User: A site that mixes acidic, basic and aromatic side chains asks a binder to pair charges while covering greasy surfaces. Here it lies on a Mycoplasma Smr domain-containing protein, and the binder is a nanobody.

Target: MRKLDLHGLTESEAIGKIQMALYSFEQNYDDEIEIITGFGSGRLKAVLEDELYRSGFRWHHRNGNKGSYIITK

Starting nanobody: QVQLQESGGGLVQPGGSLRLSCAASGFSLSYYALRWYRQAPGEEREFVAFINLDGDYTNYADSVKGRFTISRDNGKNTLYLQMNSLKPEDTAVYFCVARRAYEPASWGQGTQVTVSS

Folding the sequences together gives this model.
Amino acid sequence: MRKLDLHGLTESEAIGKIQMALYSFEQNYDDEIEIITGFGSGRLKAVLEDELYRSGFRWHHRNGNKGSYIITK
Amino acid sequence: QVQLQESGGGLVQPGGSLRLSCAASGFSLSYYALRWYRQAPGEEREFVAFINLDGDYTNYADSVKGRFTISRDNGKNTLYLQMNSLKPEDTAVYFCVARRAYEPASWGQGTQVTVSS
Repeated sequence: MRKLDLHGLTESEAIGKIQMALYSFEQNYDDEIEIITGFGSGRLKAVLEDELYRSGFRWHHRNGNKGSYIITK
Repeated sequence: QVQLQESGGGLVQPGGSLRLSCAASGFSLSYYALRWYRQAPGEEREFVAFINLDGDYTNYADSVKGRFTISRDNGKNTLYLQMNSLKPEDTAVYFCVARRAYEPASWGQGTQVTVSS
């Protein structure tokens, strides 16, 4: 399972990396990808959730870890 | 009952154009992000194009960038794929796919596109 860590990125950097990761995920045969936002101000969580909503991907938190998003096809 | 039906496939010469349509029934596409996938004989299916919920973001596989255009008309509950400058390697069954968060994807049955002399 691939993992993308957004911790410490600016909002602009995170958007670019999220879009690239979801594009790659769509094109490969992995069943899941993990994206980690951390627990800071919540800005990266909002960015990620918006991208996932707009892209139509399903997701859930890894075992109650609200800084971890498991995205599925 | 939720259904997607592709149309507009056919036989076309290299360099030609086709426009695929995908009509939805039983649900509104306006709540879904939409995609085209294709599958050639003996191959795994591959991503072709994506359009988000609002239609303001699109993305394409590198092999089709500049030649294919995805679009949606929510008023007609229809997704489109304009395919220009077609090549033999574009030969495949093309599928439309509707997805929204927390639900499995809905797939059409496919339409055949054949690019041959």

How do they meet?

Reply: The nanobody's CDR loops and framework lie across target helices and neighbouring strands and loops. All structures and outcomes here are predictions, so experiments might disagree. Numbering runs sequentially along each chain, without an antibody scheme. Each mutant is compared with the template, the best design so far.

User: Y57D changes CDR2's Tyr57, which rests against target Gln19. Is this mutant predicted to bind more strongly?

Reply: No, it appears to bind more weakly, with no reliable pose. Aspartate gives up the ring's surface and may be repelled by target Glu51.

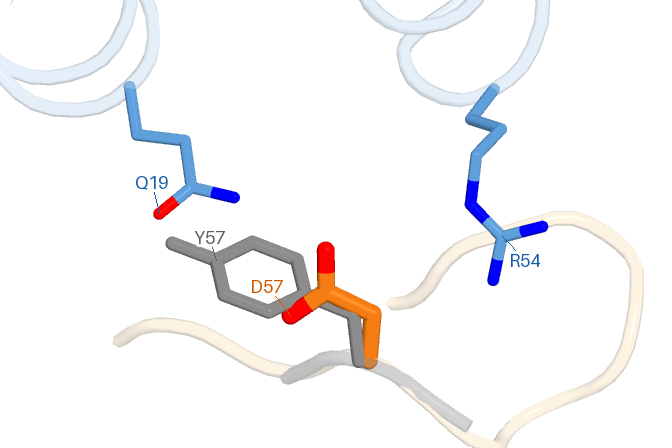
Y57D near target Gln19 and Arg54, with the old side chain gray, the new one orange and target residues blue. In every panel, a dashed line is a polar contact in that particular model; only those that persist from model to model count as bonds in the text.

User: CDR3's Ala101 grazes target Gly56, Phe57 and Arg58. Any binding penalty from A101P?

Reply: Yes, a predicted penalty, and the placement becomes uncertain. Proline restricts the backbone, perhaps awkwardly in this version of the loop.

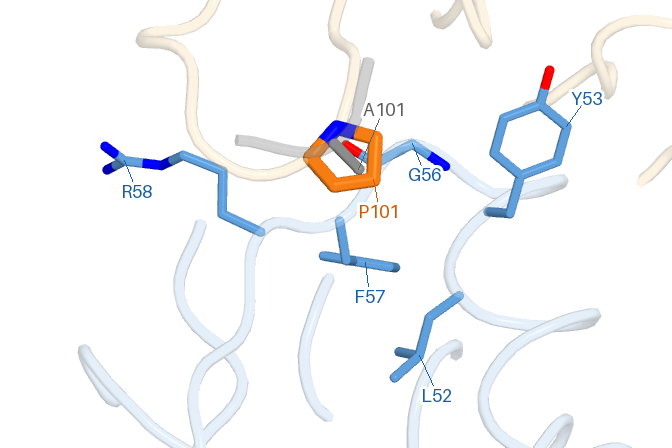
A101P overlaid on the template's pose, near target Gly56, Phe57 and Arg58.

User: CDR3's Ala105 has no stable target contact. Statement: A105Y would impair recognition. True?

Reply: True, recognition is predicted to suffer. No dependable pose emerges, and the contacts don't explain why.

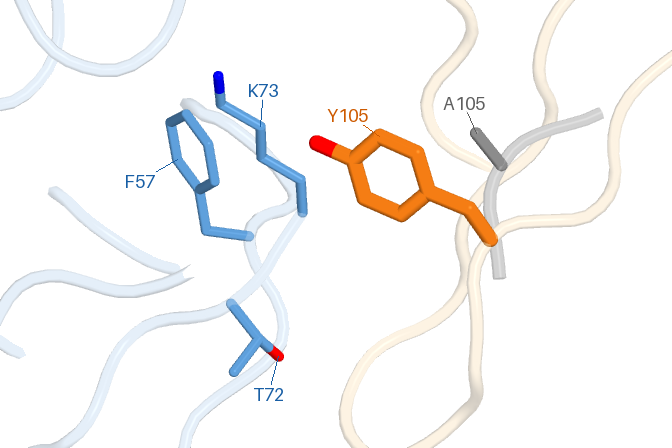
A105Y near target Phe57, Thr72 and Lys73.

User: CDR3's Arg99 forms a salt bridge with target Glu26, leans on Phe57 and Lys73, and hydrogen-bonds to Thr72's backbone. Does R99Y strengthen binding?

Reply: No, binding looks weaker in the model, and the pose is unresolved. A rigid, neutral ring may be a poor substitute for a flexible cation here.

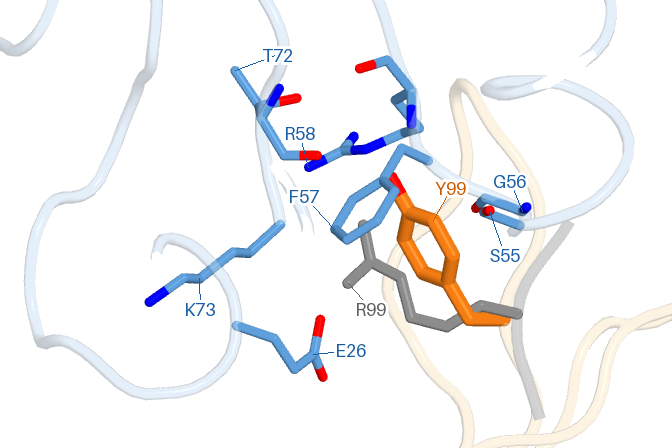
R99Y overlaid on the template's pose, near target Glu26, Phe57, Thr72 and Lys73.

User: Next come N52G, R99K and P104H together. Besides Arg99, these replace binder Asn52 and Pro104, which brush target Arg54 and Arg58 respectively. Any penalty?

Reply: Yes, a computed penalty, with no trustworthy pose. Adding glycine and removing proline could loosen both loops, but no single edit can be blamed.

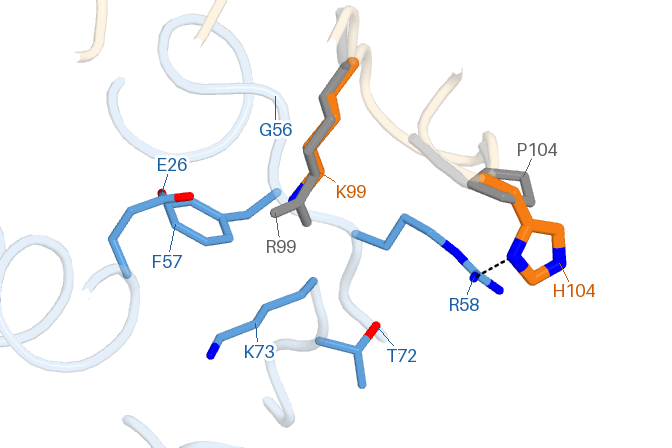
R99K and P104H near target Glu26, Arg58 and Lys73.

User: CDR2's Leu53 sits against target Tyr53 and shares a backbone hydrogen bond with target Arg54. Statement: L53N would impair recognition. True?

Reply: True, the model expects poorer recognition and settles on no pose. Polar asparagine probably covers the aromatic ring less well.

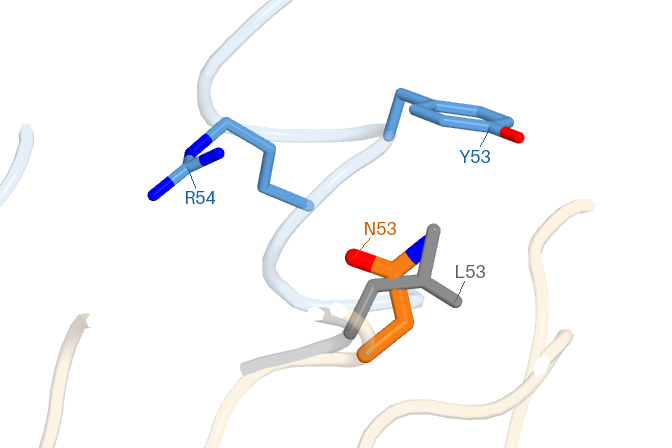
L53N overlaid on the template's pose, near target Tyr53 and Arg54.

User: A101V enlarges the alanine skimming target Gly56, Phe57 and Arg58. Is stronger binding predicted?

Reply: No, weaker, and the docking is uncertain. Like proline, valine limits backbone shapes, which this loop may tolerate poorly.

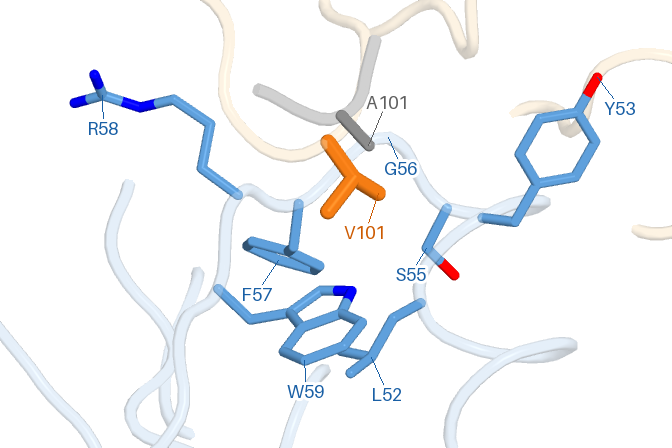
A101V overlaid on the template's pose, near target Gly56, Phe57 and Arg58.

User: R99H, Y102E and E103I alter CDR3, where Arg99 pairs with target Glu26, Tyr102 lies against target Trp59, and Glu103 grazes target Arg58. Any cost?

Reply: Yes, a predicted cost, without a credible pose. Losing a cation, removing a ring or moving an acid could each contribute.

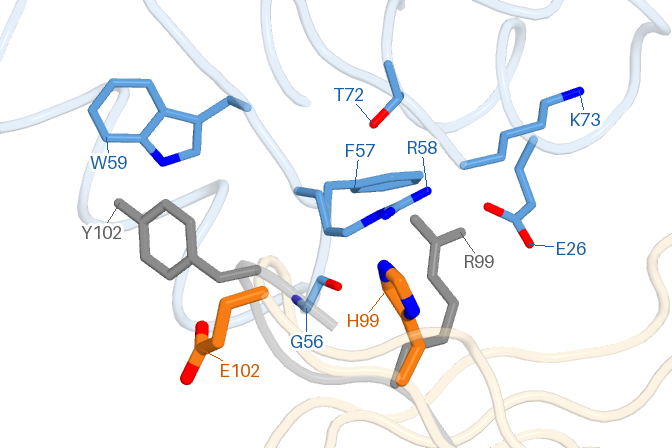
R99H and Y102E overlaid on the template's pose, near target Glu26, Arg58 and Trp59.

User: Binder Arg100, Ala101 and Pro104 only skim the target's Gly56 to Arg58 stretch. Statement: R100I, A101P and P104A together would impair recognition. True?

Reply: True in the prediction, which gives no firm placement. Relocating a proline may reshape CDR3, though the edits can't be separated.

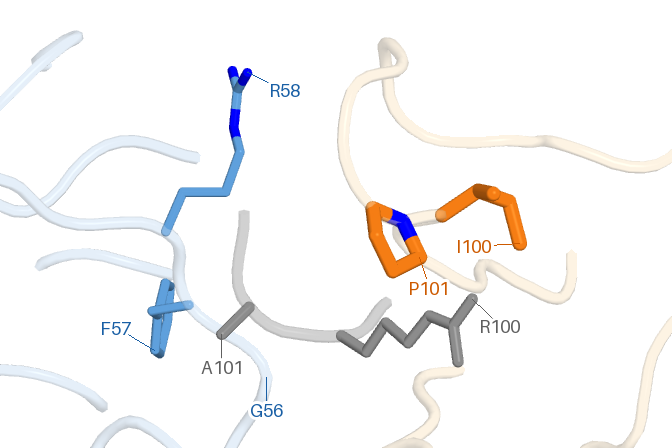
A101P and R100I overlaid on the template's pose, near target Gly56, Phe57 and Arg58.

User: L53P replaces the leucine touching target Tyr53 and the Arg54 backbone. Is binding predicted to strengthen?

Reply: No, it appears weaker, with an unsettled pose. Proline has less reach and no amide hydrogen, so it could disturb both packing and backbone pairing.

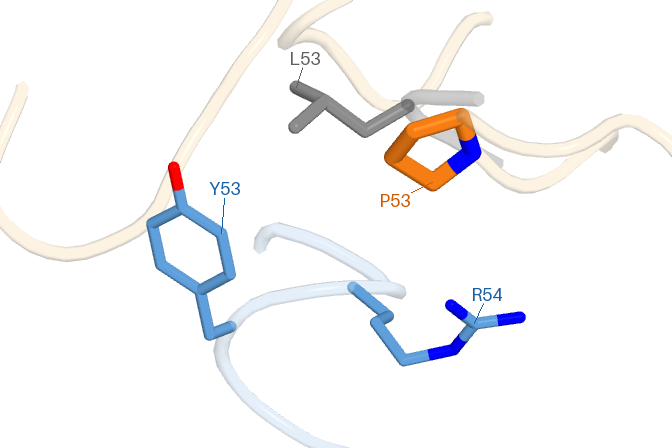
L53P near target Tyr53 and Arg54.

User: Now Y31R, L53I and Y57R. CDR1's Tyr31 has no lasting contact, while binder Leu53 and Tyr57 meet target Tyr53 and Gln19 respectively. Any penalty?

Reply: None; it's a predicted bonus, and all three edits enter the template. Binder Arg57 still touches Gln19, adding a salt bridge to target Glu51 and a hydrogen bond to Ser55. Binder Ile53 keeps the backbone bond and packs against both target Tyr53 and Arg54, while Arg31 makes no steady contact. Framework Asp62 and Lys65 gain hydrogen bonds to target Gln27 and Tyr23 respectively. The new charge pair plausibly helps, but this mutant alone can't assign credit.

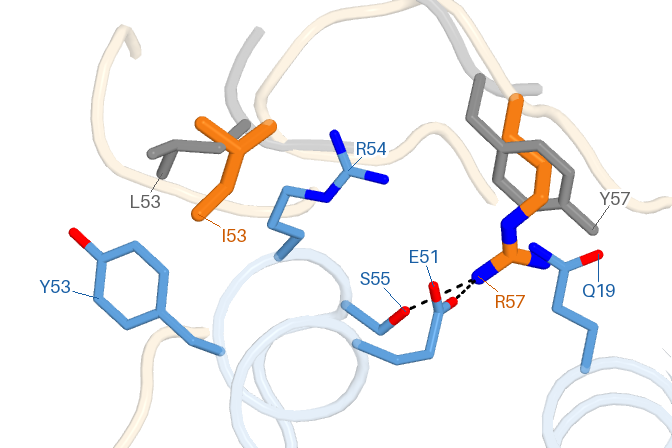
L53I and Y57R near target Gln19, Glu51, Tyr53, Arg54 and Ser55.

User: R57Y replaces that arginine, which engages target Gln19, Glu51 and Ser55. Statement: it would impair recognition. True?

Reply: True, predicted recognition drops and the pose becomes doubtful. This isolates binder Arg57 as a contributor, probably through its pairing with Glu51.

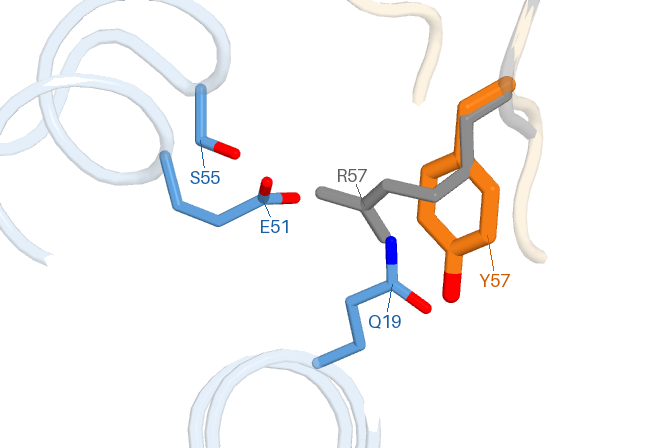
R57Y near target Gln19, Glu51 and Ser55.

User: Binder Asp54 pairs with target Arg54, binder Arg99 pairs with target Glu26, and binder Arg100 grazes target Gly56 and Arg58. Do D54I, R99I and R100S together strengthen binding?

Reply: No, predicted binding is far weaker, with no convincing pose. Replacing two salt-bridging residues with hydrocarbons may leave target charges poorly satisfied, though each edit's share is unknown.

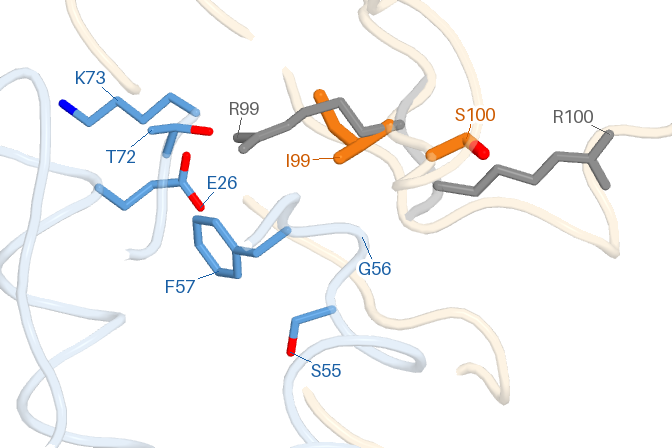
R99I and R100S overlaid on the template's pose, near target Glu26, Gly56 and Lys73.

User: Consider N52R, R57K and Y102T. Binder Asn52 brushes target Arg54, binder Arg57 engages Gln19, Glu51 and Ser55, and binder Tyr102 now only skims Arg58 and Trp59. Any penalty?

Reply: None predicted, and no bonus either, so the template stays. Binder Lys57 keeps only Gln19, and Thr102 has no stable contact. Binder Arg52 takes over the Glu51 salt bridge but lies against the like-charged target Arg54. The gains and losses may cancel.

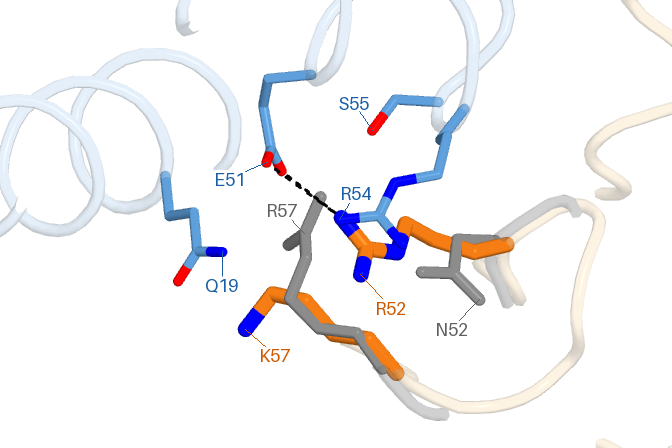
R57K and N52R near target Gln19, Glu51, Arg54 and Ser55.

User: Binder Ala101 grazes target Tyr53, Gly56 and Phe57, Tyr102 skims Arg58 and Trp59, and Ala105 has no steady partner. Statement: A101P, Y102P and A105Y together would impair recognition. True?

Reply: Not true; predicted recognition improves greatly, and the template takes all three. Pro101 nestles against target Gly56, Phe57 and Arg58, and Tyr105 against target Arg58 and Lys73. Pro102 has no steady contact, and binder Arg99 stops packing against Phe57 and Lys73.

A101P and A105Y each fared worse alone on the starting design, so context matters. Adjacent prolines may set a loop shape that presents the tyrosine, although the earlier template edits could also contribute.

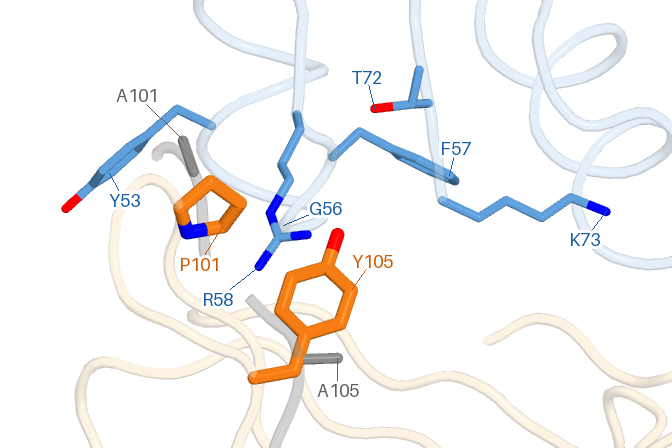
A101P and A105Y near target Gly56, Phe57, Arg58 and Lys73.

User: Binder Arg99 now pairs with target Glu26, touches Gly56 and hydrogen-bonds to its backbone. Is R99K predicted to bind more strongly?

Reply: Yes, it appears to, and the edit is kept. Lys99 retains only the Gly56 packing, while binder Tyr105 gains a hydrogen bond to target Lys73's backbone. The slimmer side chain may let this remodelled loop settle, outweighing the lost salt bridge. The earlier mutant containing R99K had a different loop and other edits.

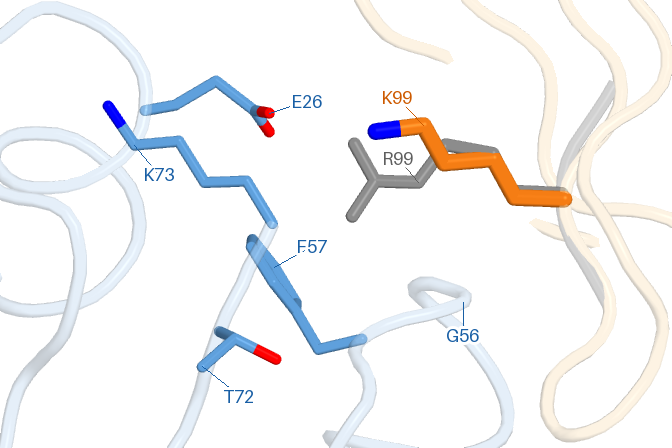
R99K near target Glu26, Gly56 and Lys73.

User: Which design is best overall, and what does this target want?

Reply: That last mutant, carrying Y31R, L53I, Y57R, R99K, A101P, Y102P and A105Y. It has a confidently modelled interface and far better predicted binding than the start.

Final sequence: QVQLQESGGGLVQPGGSLRLSCAASGFSLSRYALRWYRQAPGEEREFVAFINIDGDRTNYADSVKGRFTISRDNGKNTLYLQMNSLKPEDTAVYFCVAKRPPEPYSWGQGTQVTVSS

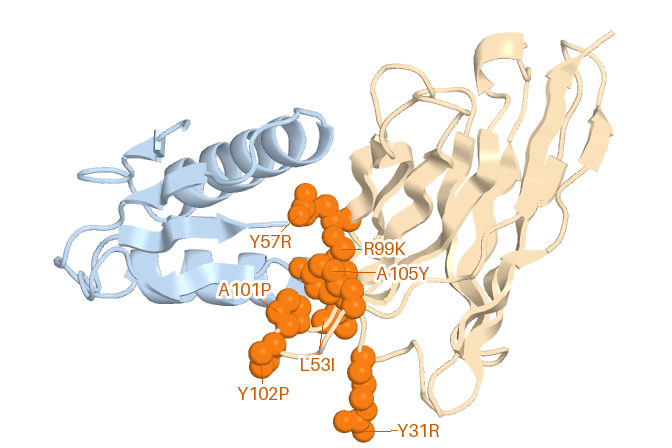
The whole final complex, with the target pale blue, the binder pale orange and changed side chains as orange spheres.

The predictions favor a CDR2 with arginine at 57 for target Glu51, aspartate at 54 for target Arg54, and a branched hydrophobic residue at 53 against target Tyr53. In CDR3 they favor prolines at 101 and 102 and tyrosine at 105 as a set, covering target Gly56 to Arg58 and Lys73, with lysine at 99 once that set is present.

Several unedited binder positions also carry the modelled interface. Arg35 and Tyr37 bond to target Glu26, Phe47 covers Glu26 and Gln27, Ala33 and Phe50 cover Ser55, and Asn59, Tyr60 and Asp62 meet Tyr23.

The predictions disfavor aspartate or tyrosine at binder position 57, asparagine or proline at 53, tyrosine at 99, and stripping several charges at once. They also caution against adding proline or valine at 101, or tyrosine at 105, alone to the starting design.